How does an antibody grip a surface that mixes oily side chains with charges of both signs? That is the problem posed by this mostly helical site on the flagellar protein FliT from a Gammaproteobacteria bacterium.

The target: MSYSEPLWSKVIMMTDKMLDHARQEHWPDVTVIESQRQVLIKQCFDSSTALSALATVRDNIMQVMRVDKEISQLCEKKRASIAIDLNGQRHSRKACQSYQQCG

The starting antibody Fv: VH: QVQLVQSGAEVKKPGSSVKVSCKASGGSFTESLISWVRQAPGQGLEWMGGIIIVIDTANYAQKFQGRVTITADESTSTAYMELSSLRSEDTAVYYCARDLLSRYYLDFWGQGTLVTVSS VL: DIVMTQSPDSLAVSLGERATINCKSSQSLFYSKNNKNLLAWYQQKPGQPPKLLIYWASSRESGVPDRFSGSGSGTDFTLTISSLQAEDVAVYYCQQYLQSPLTFGQGTKVEIK

Folding the sequences together gives this model.
Amino acid sequence: MSYSEPLWSKVIMMTDKMLDHARQEHWPDVTVIESQRQVLIKQCFDSSTALSALATVRDNIMQVMRVDKEISQLCEKKRASIAIDLNGQRHSRKACQSYQQCG
Amino acid sequence: QVQLVQSGAEVKKPGSSVKVSCKASGGSFTESLISWVRQAPGQGLEWMGGIIIVIDTANYAQKFQGRVTITADESTSTAYMELSSLRSEDTAVYYCARDLLSRYYLDFWGQGTLVTVSS
Amino acid sequence: DIVMTQSPDSLAVSLGERATINCKSSQSLFYSKNNKNLLAWYQQKPGQPPKLLIYWASSRESGVPDRFSGSGSGTDFTLTISSLQAEDVAVYYCQQYLQSPLTFGQGTKVEIK
């Protein structure tokens, strides 16, 4: 199966659901959906024509990143009351771990 | 201020490989597509391929498929281009250039790396 | 692949006069999701990397002098230097970024007459 618009539509829908849960402070749900979304994102790039529609692919990535940034900002607002250790866990697995610390 | 600094010039023998590095600073490396563009002496610009950093996915021009490998290391904000099975027509200046995903176009370029392939 | 063709290959213009460079793509560069033509213009001086001048066909990059302007849509695009200065002697390239592979025009050399 070549590039699939339905797969990207699902990724966007799941991203929007993550934001809804973040706004309601349902942080465990954010984490679960993010893990499921990672699987679909990988599938979007398994096609031989995945990058031929470069402008569309970058728009979809930018949409996800824009919403994820808003989610991270909501999480950081909640983390202000927690003594958060700034150790070496930089940006590898950063989003998933950050959300867990908010819950 | 965004800056792309490439590794130094190289002299290579035919049949060997070269790996050029491109270190980014002053910007959002993760939000970038890093492209590699070469220019043979007196010739125009030729796109070789690029990598979308956040998804760690590279795409190559068909001409270079099988000979070029583009990678990135987020922890050092560095992209790499490796070209194998070198021949004299690969003598060129190799540029890395940044395409911020939100902007769509190559807004910053490295200084270039001259690769000379000679017997 | 989208083929980008520039004309002329070289251009000699007197100081203070207008220079016009044309670029034609083998297919439309219009991207309906943002209503922009995904075309850029670059300037390259001898011994230097290319420098971005124009993006989205007609938008001038920060720090680029007002004498540079881009126009056109679809498959036909133009870079105009309204009053050529000595420092504008360079090779100019158009480039599409609608789809992979990214492709450049062959370049137009601009010289002082």
């Amino acid at each position: 199966m070549s590039y699939s618009e339905p797969l990207w539509s699902k990724v966007i829908m799941m991203t929007d659901k993550m934001l809804d849960h973040a706004r309601q402070e349902h942080w465990p749900d954010v984490t679960v959906i993010e893990s499921q979304r990672q699987v679909l994102i990988k599938q979007c790039f398994d096609s031989s024509t995945a990058l031929s529609a470069l402008a569309t692919v970058r728009d979809n990535i930018m949409q996800v990143m824009r919403v994820d940034k808003e989610i991270s900002q909501l999480c950081e607002k909640k983390r202000a009351s927690i003594a958060i250790d700034l150790n070496g866990q930089r940006h590898s697995r950063k989003a998933c771990q950050s959300y867990q610390q908010c819950g | 201020q965004v800056q792309l600094v490439q590794s130094g010039a190289e002299v290579k023998k035919p049949g060997s490989s070269v790996k050029v590095s491109c270190k980014a600073s002053g910007g959002s490396f993760t939000e970038s597509l890093i492209s590699w563009v070469r220019q043979a002496p007196g010739q125009g610009l030729e796109w070789m391929g690029g990598i979308i950093i956040v998804i760690d996915t590279a795409n190559y021009a068909q001409k270079f498929q099988g000979r070029v490998t583009i990678t990135a290391d987020e922890s050092t904000s560095t992209a790499y281009m490796e070209l194998s099975s070198l021949r004299s027509e690969d003598t060129a200046v190799y540029y890395c250039a940044r395409d911020l995903l939100s902007r769509y176009y190559l807004d910053f370029w490295g200084q270039g790396t001259l690769v000379t392939v000679s017997s | 692949d989208i083929v980008m063709t520039q004309s002329p290959d070289s251009l000699a213009v007197s100081l203070g006069e207008r220079a016009t460079i044309n670029c034609k793509s083998s297919q439309s560069l219009f991207y309906s999701k943002n209503n922009k033509n995904l075309l850029a213009w670059y300037q390259q001086k001898p011994g230097q990397p290319p420098k971005l001048l124009i993006y989205w066909a007609s938008s001038r990059e920060s720090g680029v002098p007002d004498r540079f302007s881009g126009s056109g849509s679809g498959t036909d695009f133009t870079l105009t230097i309204s009053s050529l200065q000595a420092e504008d002697v360079a090779v100019y390239y158009c480039q599409q970024y609608l789809q992979s592979p990214l492709t450049f025009g062959q370049g137009t050399k601009v010289e002082i007459k």

Every structure and outcome here is a model's prediction, untested by experiment. Antibody residues are marked HC (heavy chain) or LC (light chain), unmarked residues are FliT's, and numbering is sequential along each chain.

Initially, the HC loops H1 to H3 cover Phe45, Leu51, Ile61, Met62 and Met65. HC Asp99 pairs with Arg58, while HC Tyr104 and LC Tyr31 hydrogen-bond to Asp59.

## Glycine and proline

What does HC N59G/LC L98P do? Predicted affinity decreases. HC Asn59 lay against Leu51, and LC Leu98 shared a backbone hydrogen bond with Ala55. The mutant cannot be placed reliably, so the cause is unclear.

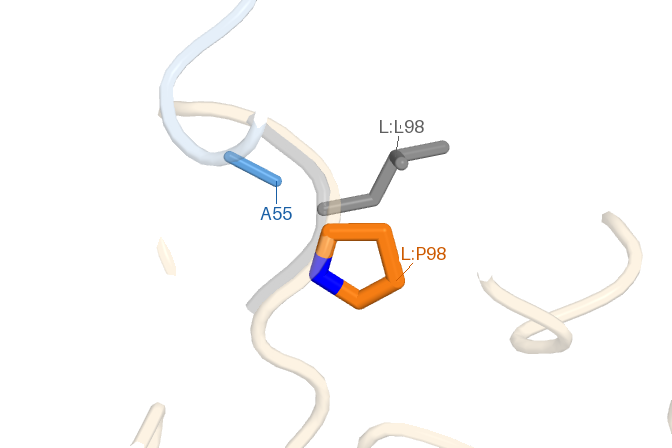
LC L98P beside Ala55, with the old side chain gray, the new one orange and the target blue. Throughout, dashed lines are the polar contacts of just the one model drawn; the description keeps to bonds found in a majority of the models.

## Histidine in H3

How about HC Y104H with LC K33R/Q99S? This mutant comes out ahead in the prediction and becomes the running best. Histidine preserves tyrosine's contacts with Ala55, Arg58 and Asp59, while LC Arg33, longer than lysine, gains a hydrogen bond to Asn60. LC Ser99 remains peripheral. The new bond may help, though no mutation is isolated.

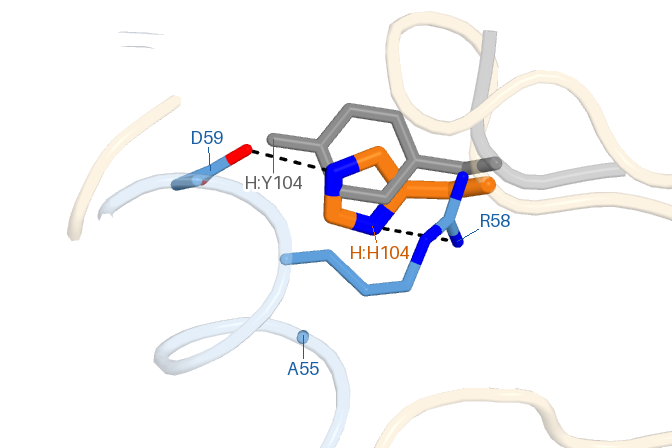
HC Y104H with Ala55, Arg58 and Asp59.

## Moving a ring

Does HC H104T/LC R33F help? It is predicted to be harmful. Threonine retains contact only with Arg58, and phenylalanine cannot hydrogen-bond to Asn60. Losing polar links to both Asp59 and Asn60 is a plausible cause.

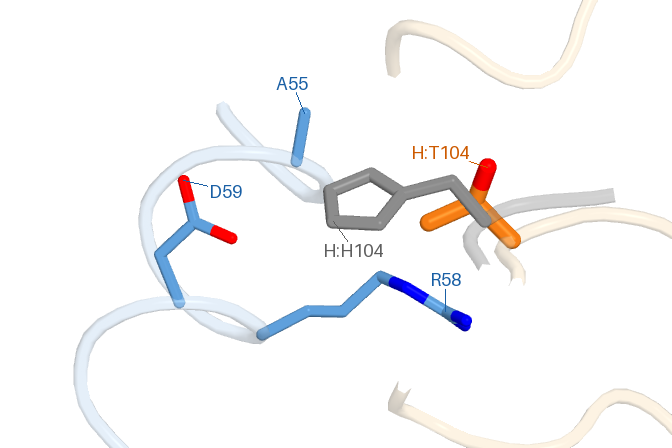
HC H104T near Ala55, Arg58 and Asp59.

## Leucine in H3

What follows from HC E31T/H104L? Predicted affinity falls. Leucine still rests on Ala55 and Arg58 but offers Asp59 no hydrogen bond, and the shorter HC Thr31 only grazes Met65, where glutamate packed.

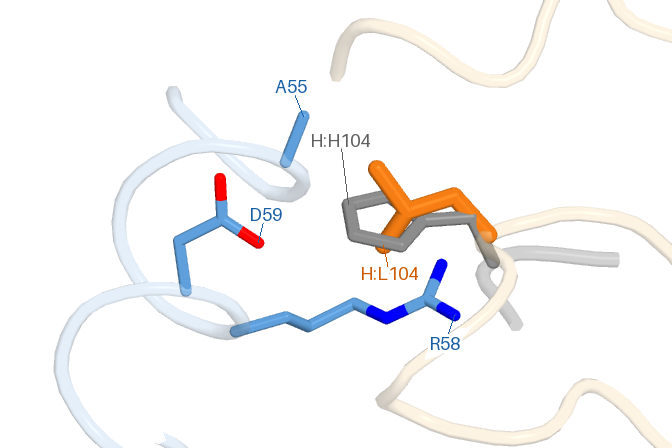
HC H104L beside Ala55, Arg58 and Asp59.

## Compact side chains

How does HC T57A/S102P/H104T fare? It comes out far behind in the prediction. Alanine still meets Phe45, and proline, like serine, skims Met62. Threonine trades histidine's contacts for a backbone bond to Arg58, while HC Leu100 loses its own, perhaps because proline reshapes H3.

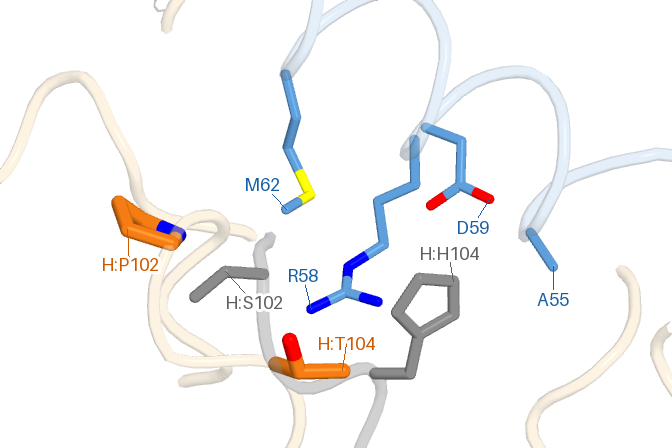
HC S102P/H104T with Ala55, Arg58, Asp59 and Met62.

## Two lysines

Can lysine replace arginine in HC R103K/LC R33K? The swap is predicted to be harmful. HC Lys103 stays marginal, while LC Lys33 leans on Asp59 without bonding to Asn60. Charge is conserved, so arginine's reach and branched donor group probably matter.

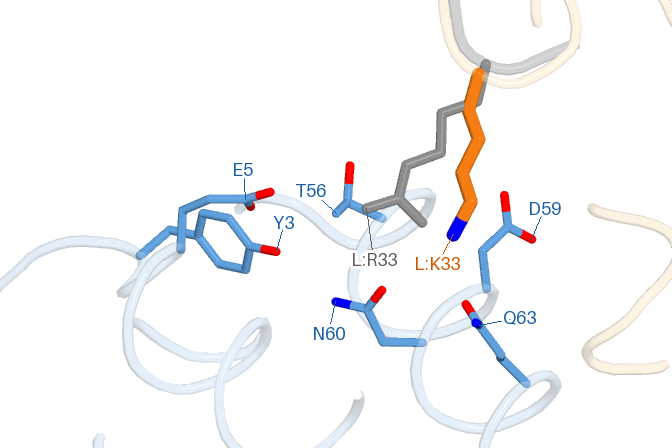
LC R33K near Thr56, Asp59, Asn60 and Gln63.

## Changing charges

What about HC D99R/LC Y31D? Predicted affinity decreases sharply, and no dependable binding arrangement emerges. HC Asp99 paired with Arg58, and LC Tyr31 bonded to Ala55 and Asp59. Each replacement would face a like charge, suggesting repulsion.

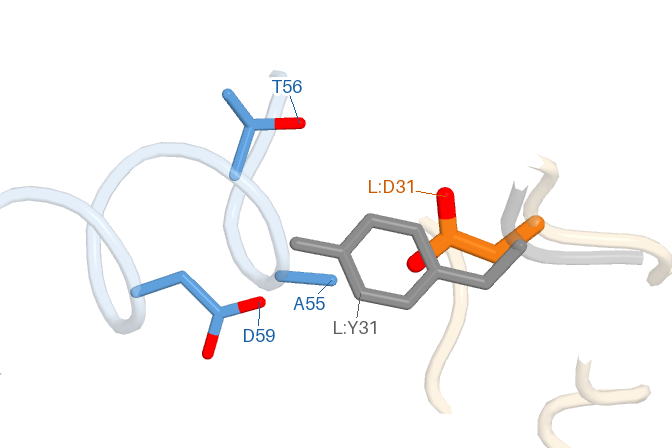
LC Y31D, laid onto the earlier design's pose, with Ala55, Thr56 and Asp59.

## An oilier H2

Does HC V54M/N59I suit the nonpolar patch? The mutant falls behind in the prediction. Methionine keeps the Met65 contact, and isoleucine adds Leu54 to Leu51 but sacrifices asparagine's bond to the Ser48 backbone. Backbone bonds to Arg58 and Ser52 also vanish, and these losses may outweigh the extra packing.

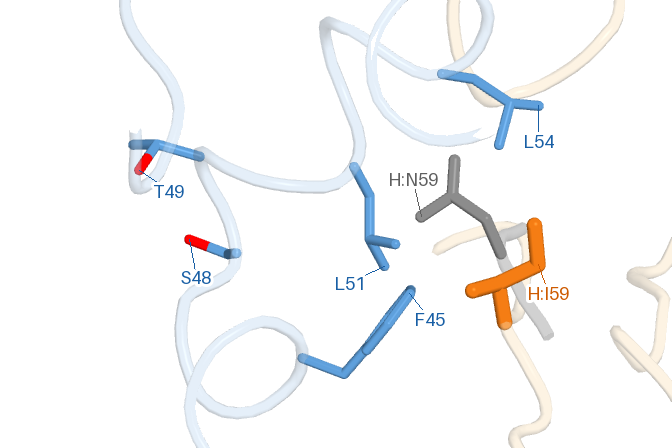
HC N59I among Phe45, Ser48, Leu51 and Leu54.

## Two tyrosines

What happens with HC N59S/Y105G and LC Y31T? Predicted affinity drops steeply. Serine keeps Leu51 but releases Ser48, and glycine gives up a faint Arg58 contact. Threonine reproduces none of LC Tyr31's packing or bonds around Ala55 and Asp59, plausibly the largest loss.

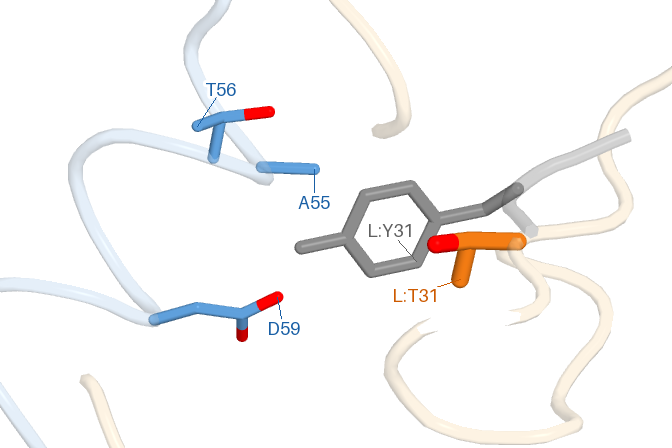
LC Y31T with Ala55, Thr56 and Asp59.

## Redistributing polarity

Is HC L100S/S102N with LC R33L useful? It is predicted to be very harmful. Leucine cannot make arginine's bond to Asn60, and HC Leu100's backbone bond to Arg58 may be disturbed, but the modelled complex is too uncertain to tell.

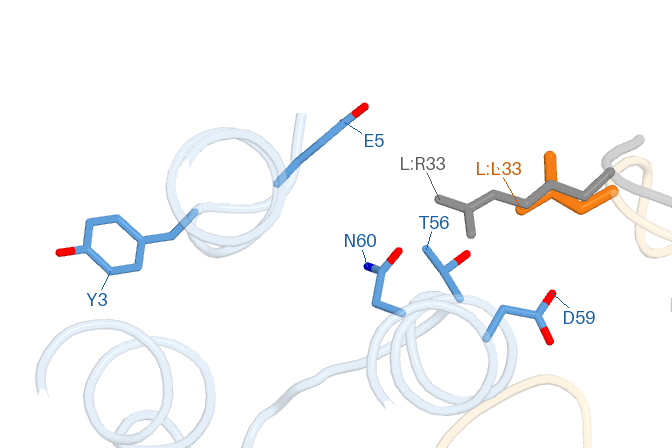
LC R33L near Thr56, Asp59 and Asn60.

## Valine in H2, arginine in L1

Where does HC I55V/LC N34R land? Predicted affinity increases, making this the running best. Valine covers Phe45 and Ile61 as isoleucine did. LC Arg34 forms a salt bridge with Asp59 where asparagine had no lasting contact, and LC Arg33 adds a bond to Gln63. This richer polar network probably contributes.

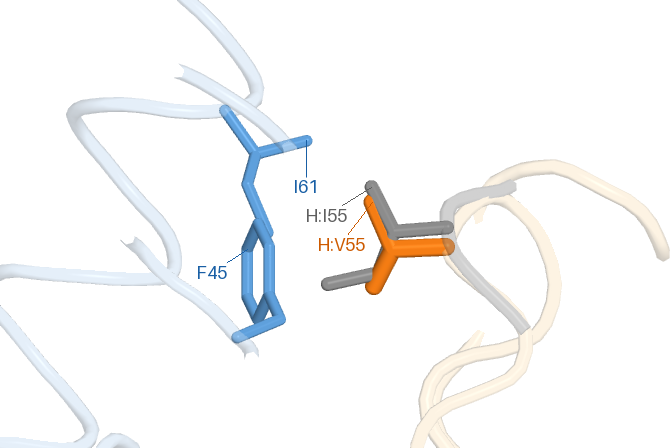
HC I55V with Phe45 and Ile61.

## The edges of H3 and L3

Does HC Y105W/L106M with LC Y97G matter? It is predicted to be helpful and becomes the running best. Like their predecessors, tryptophan only brushes Arg58, glycine only brushes Ala55, and methionine makes no stable contact. These contacts don't explain the gain, although HC Leu101's new backbone bond to Arg58 hints at a loop adjustment.

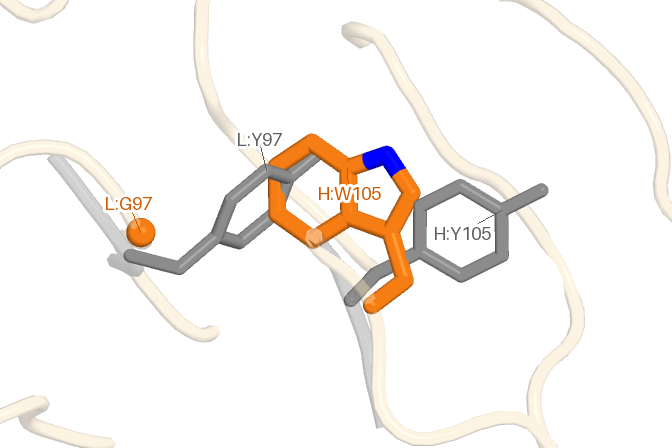
HC Y105W/LC Y97G, with no target residue close enough to draw.

## Trimming three loops

How does HC L101V with LC R33A/L98V compare? It lands far behind in the prediction. Both valines preserve the leucines' contacts, and LC Val98 adds a backbone bond to Leu54. Alanine, however, abandons arginine's bonds to Asp59, Asn60 and Gln63, the likeliest cost.

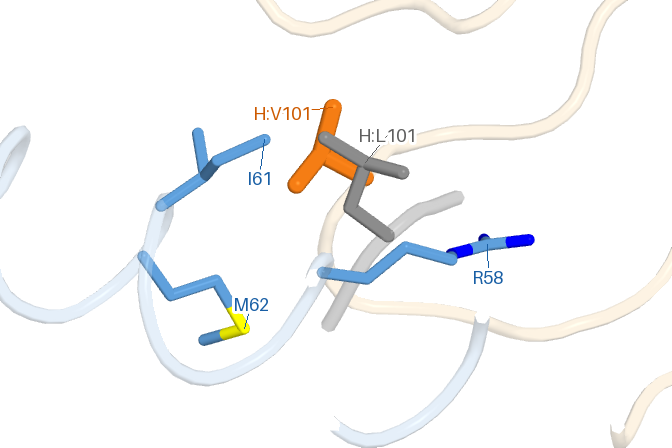
HC L101V with Arg58, Ile61 and Met62.

## Polar groups in H2 and H3

What comes of HC I52Q/L101E/H104Y? Predicted affinity decreases greatly. Glutamine loses isoleucine's close fit against Leu51 and Ile61, and glutamate loses leucine's hold on Arg58, Ile61 and Met62. Tyrosine still bonds to Asp59, so suspicion falls on placing polar groups against an oily surface.

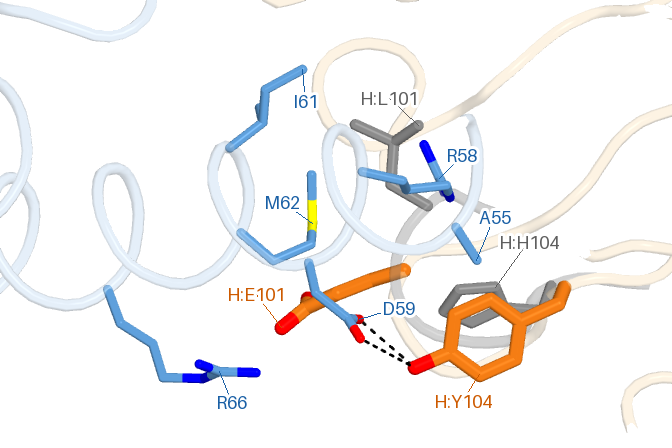
HC L101E/H104Y near Arg58, Asp59, Ile61 and Met62.

## Isoleucine and alanine

Is HC D99I/LC G97A an improvement? The pair is predicted to be harmful. Alanine gains a backbone bond to Arg58, but isoleucine removes the salt bridge, and HC Leu100 and HC Leu101 lose their bonds to that arginine. The exchange apparently leaves its charge less well satisfied.

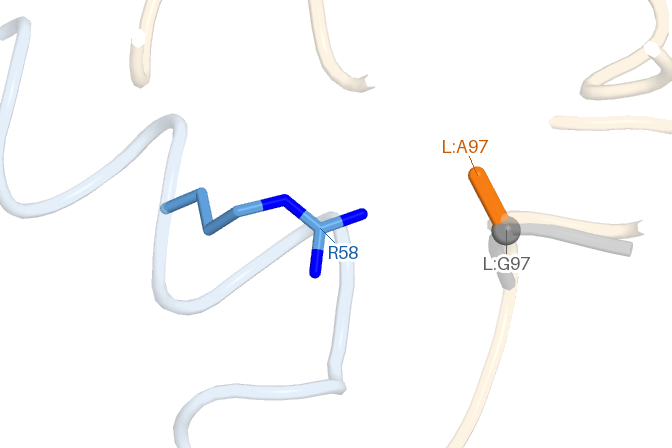
LC G97A beside Arg58.

## Rings in the light chain

What does LC R34Y/L98P/L102F bring? It comes out behind in the prediction. Proline keeps the backbone bond to Ala55, and phenylalanine keeps the Leu54 contact. Tyrosine replaces the Asp59 salt bridge with packing and a hydrogen bond, probably a poorer match for a carboxylate.

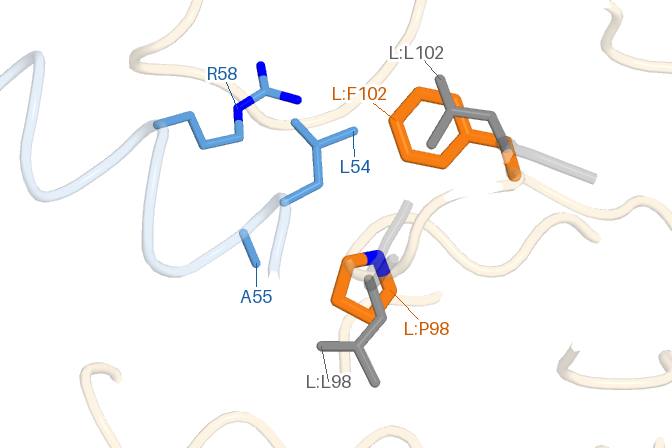
LC L98P/L102F with Leu54, Ala55 and Arg58.

## Revisiting three positions

And HC V55I/H104V with LC R33K? Predicted affinity falls a long way. Isoleucine adds contact with Ile41, but valine loses histidine's hold on Ala55 and Asp59, and lysine makes none of arginine's hydrogen bonds. The polar losses seem to dominate.

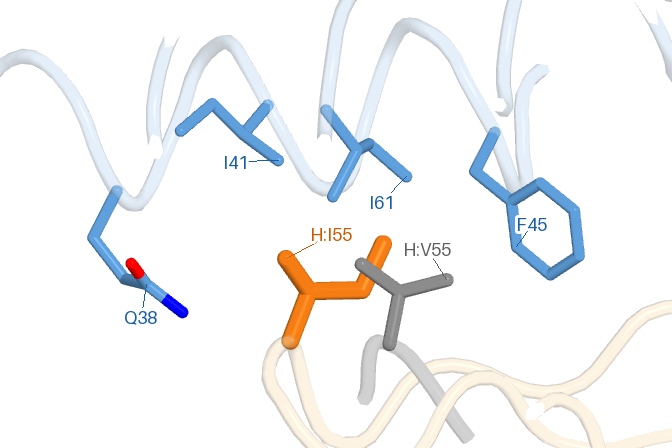
HC V55I among Gln38, Ile41, Phe45 and Ile61.

## What FliT wants

The overall best design carries HC I55V/Y104H/Y105W/L106M and LC K33R/N34R/Y97G/Q99S. It comes out far ahead of the start in the prediction, with moderate confidence in the modelled interface.

Its sequence: VH: QVQLVQSGAEVKKPGSSVKVSCKASGGSFTESLISWVRQAPGQGLEWMGGIIIVVDTANYAQKFQGRVTITADESTSTAYMELSSLRSEDTAVYYCARDLLSRHWMDFWGQGTLVTVSS VL: DIVMTQSPDSLAVSLGERATINCKSSQSLFYSRRNKNLLAWYQQKPGQPPKLLIYWASSRESGVPDRFSGSGSGTDFTLTISSLQAEDVAVYYCQQGLSSPLTFGQGTKVEIK

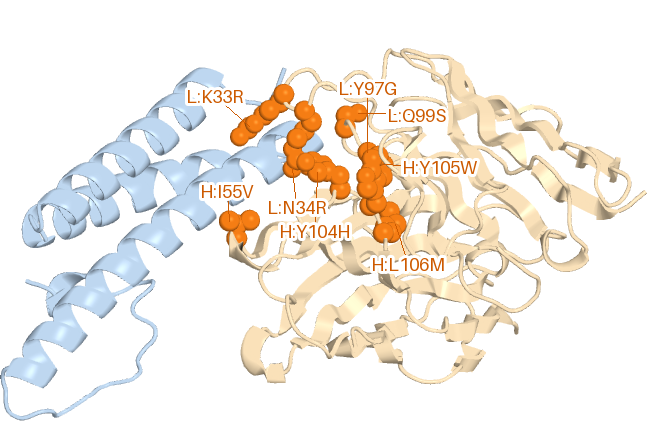
The final complex, with FliT pale blue, the antibody pale orange and side chains that differ from the start as orange spheres.

Every mutant combines mutations, so individual preferences are inferences. The predictions favor surrounding Arg58 with an acid at HC 99 and backbone acceptors at HC 100 and 101. Around Asp59, Asn60 and Gln63 they favor hydrogen-bond donors: histidine at HC 104, tyrosine at LC 31, and arginines at LC 33 and 34. Aliphatic side chains at HC 52, 55 and 101 suit the patch formed by Phe45, Leu51, Ile61 and Met62, while the L3 backbone holds Ser52 and Ala55.

They disfavor like charges facing Arg58 or Asp59, polar replacements at HC 52 and 101, lysine in place of LC Arg33, and extra hydrophobic contact bought at the price of hydrogen bonds.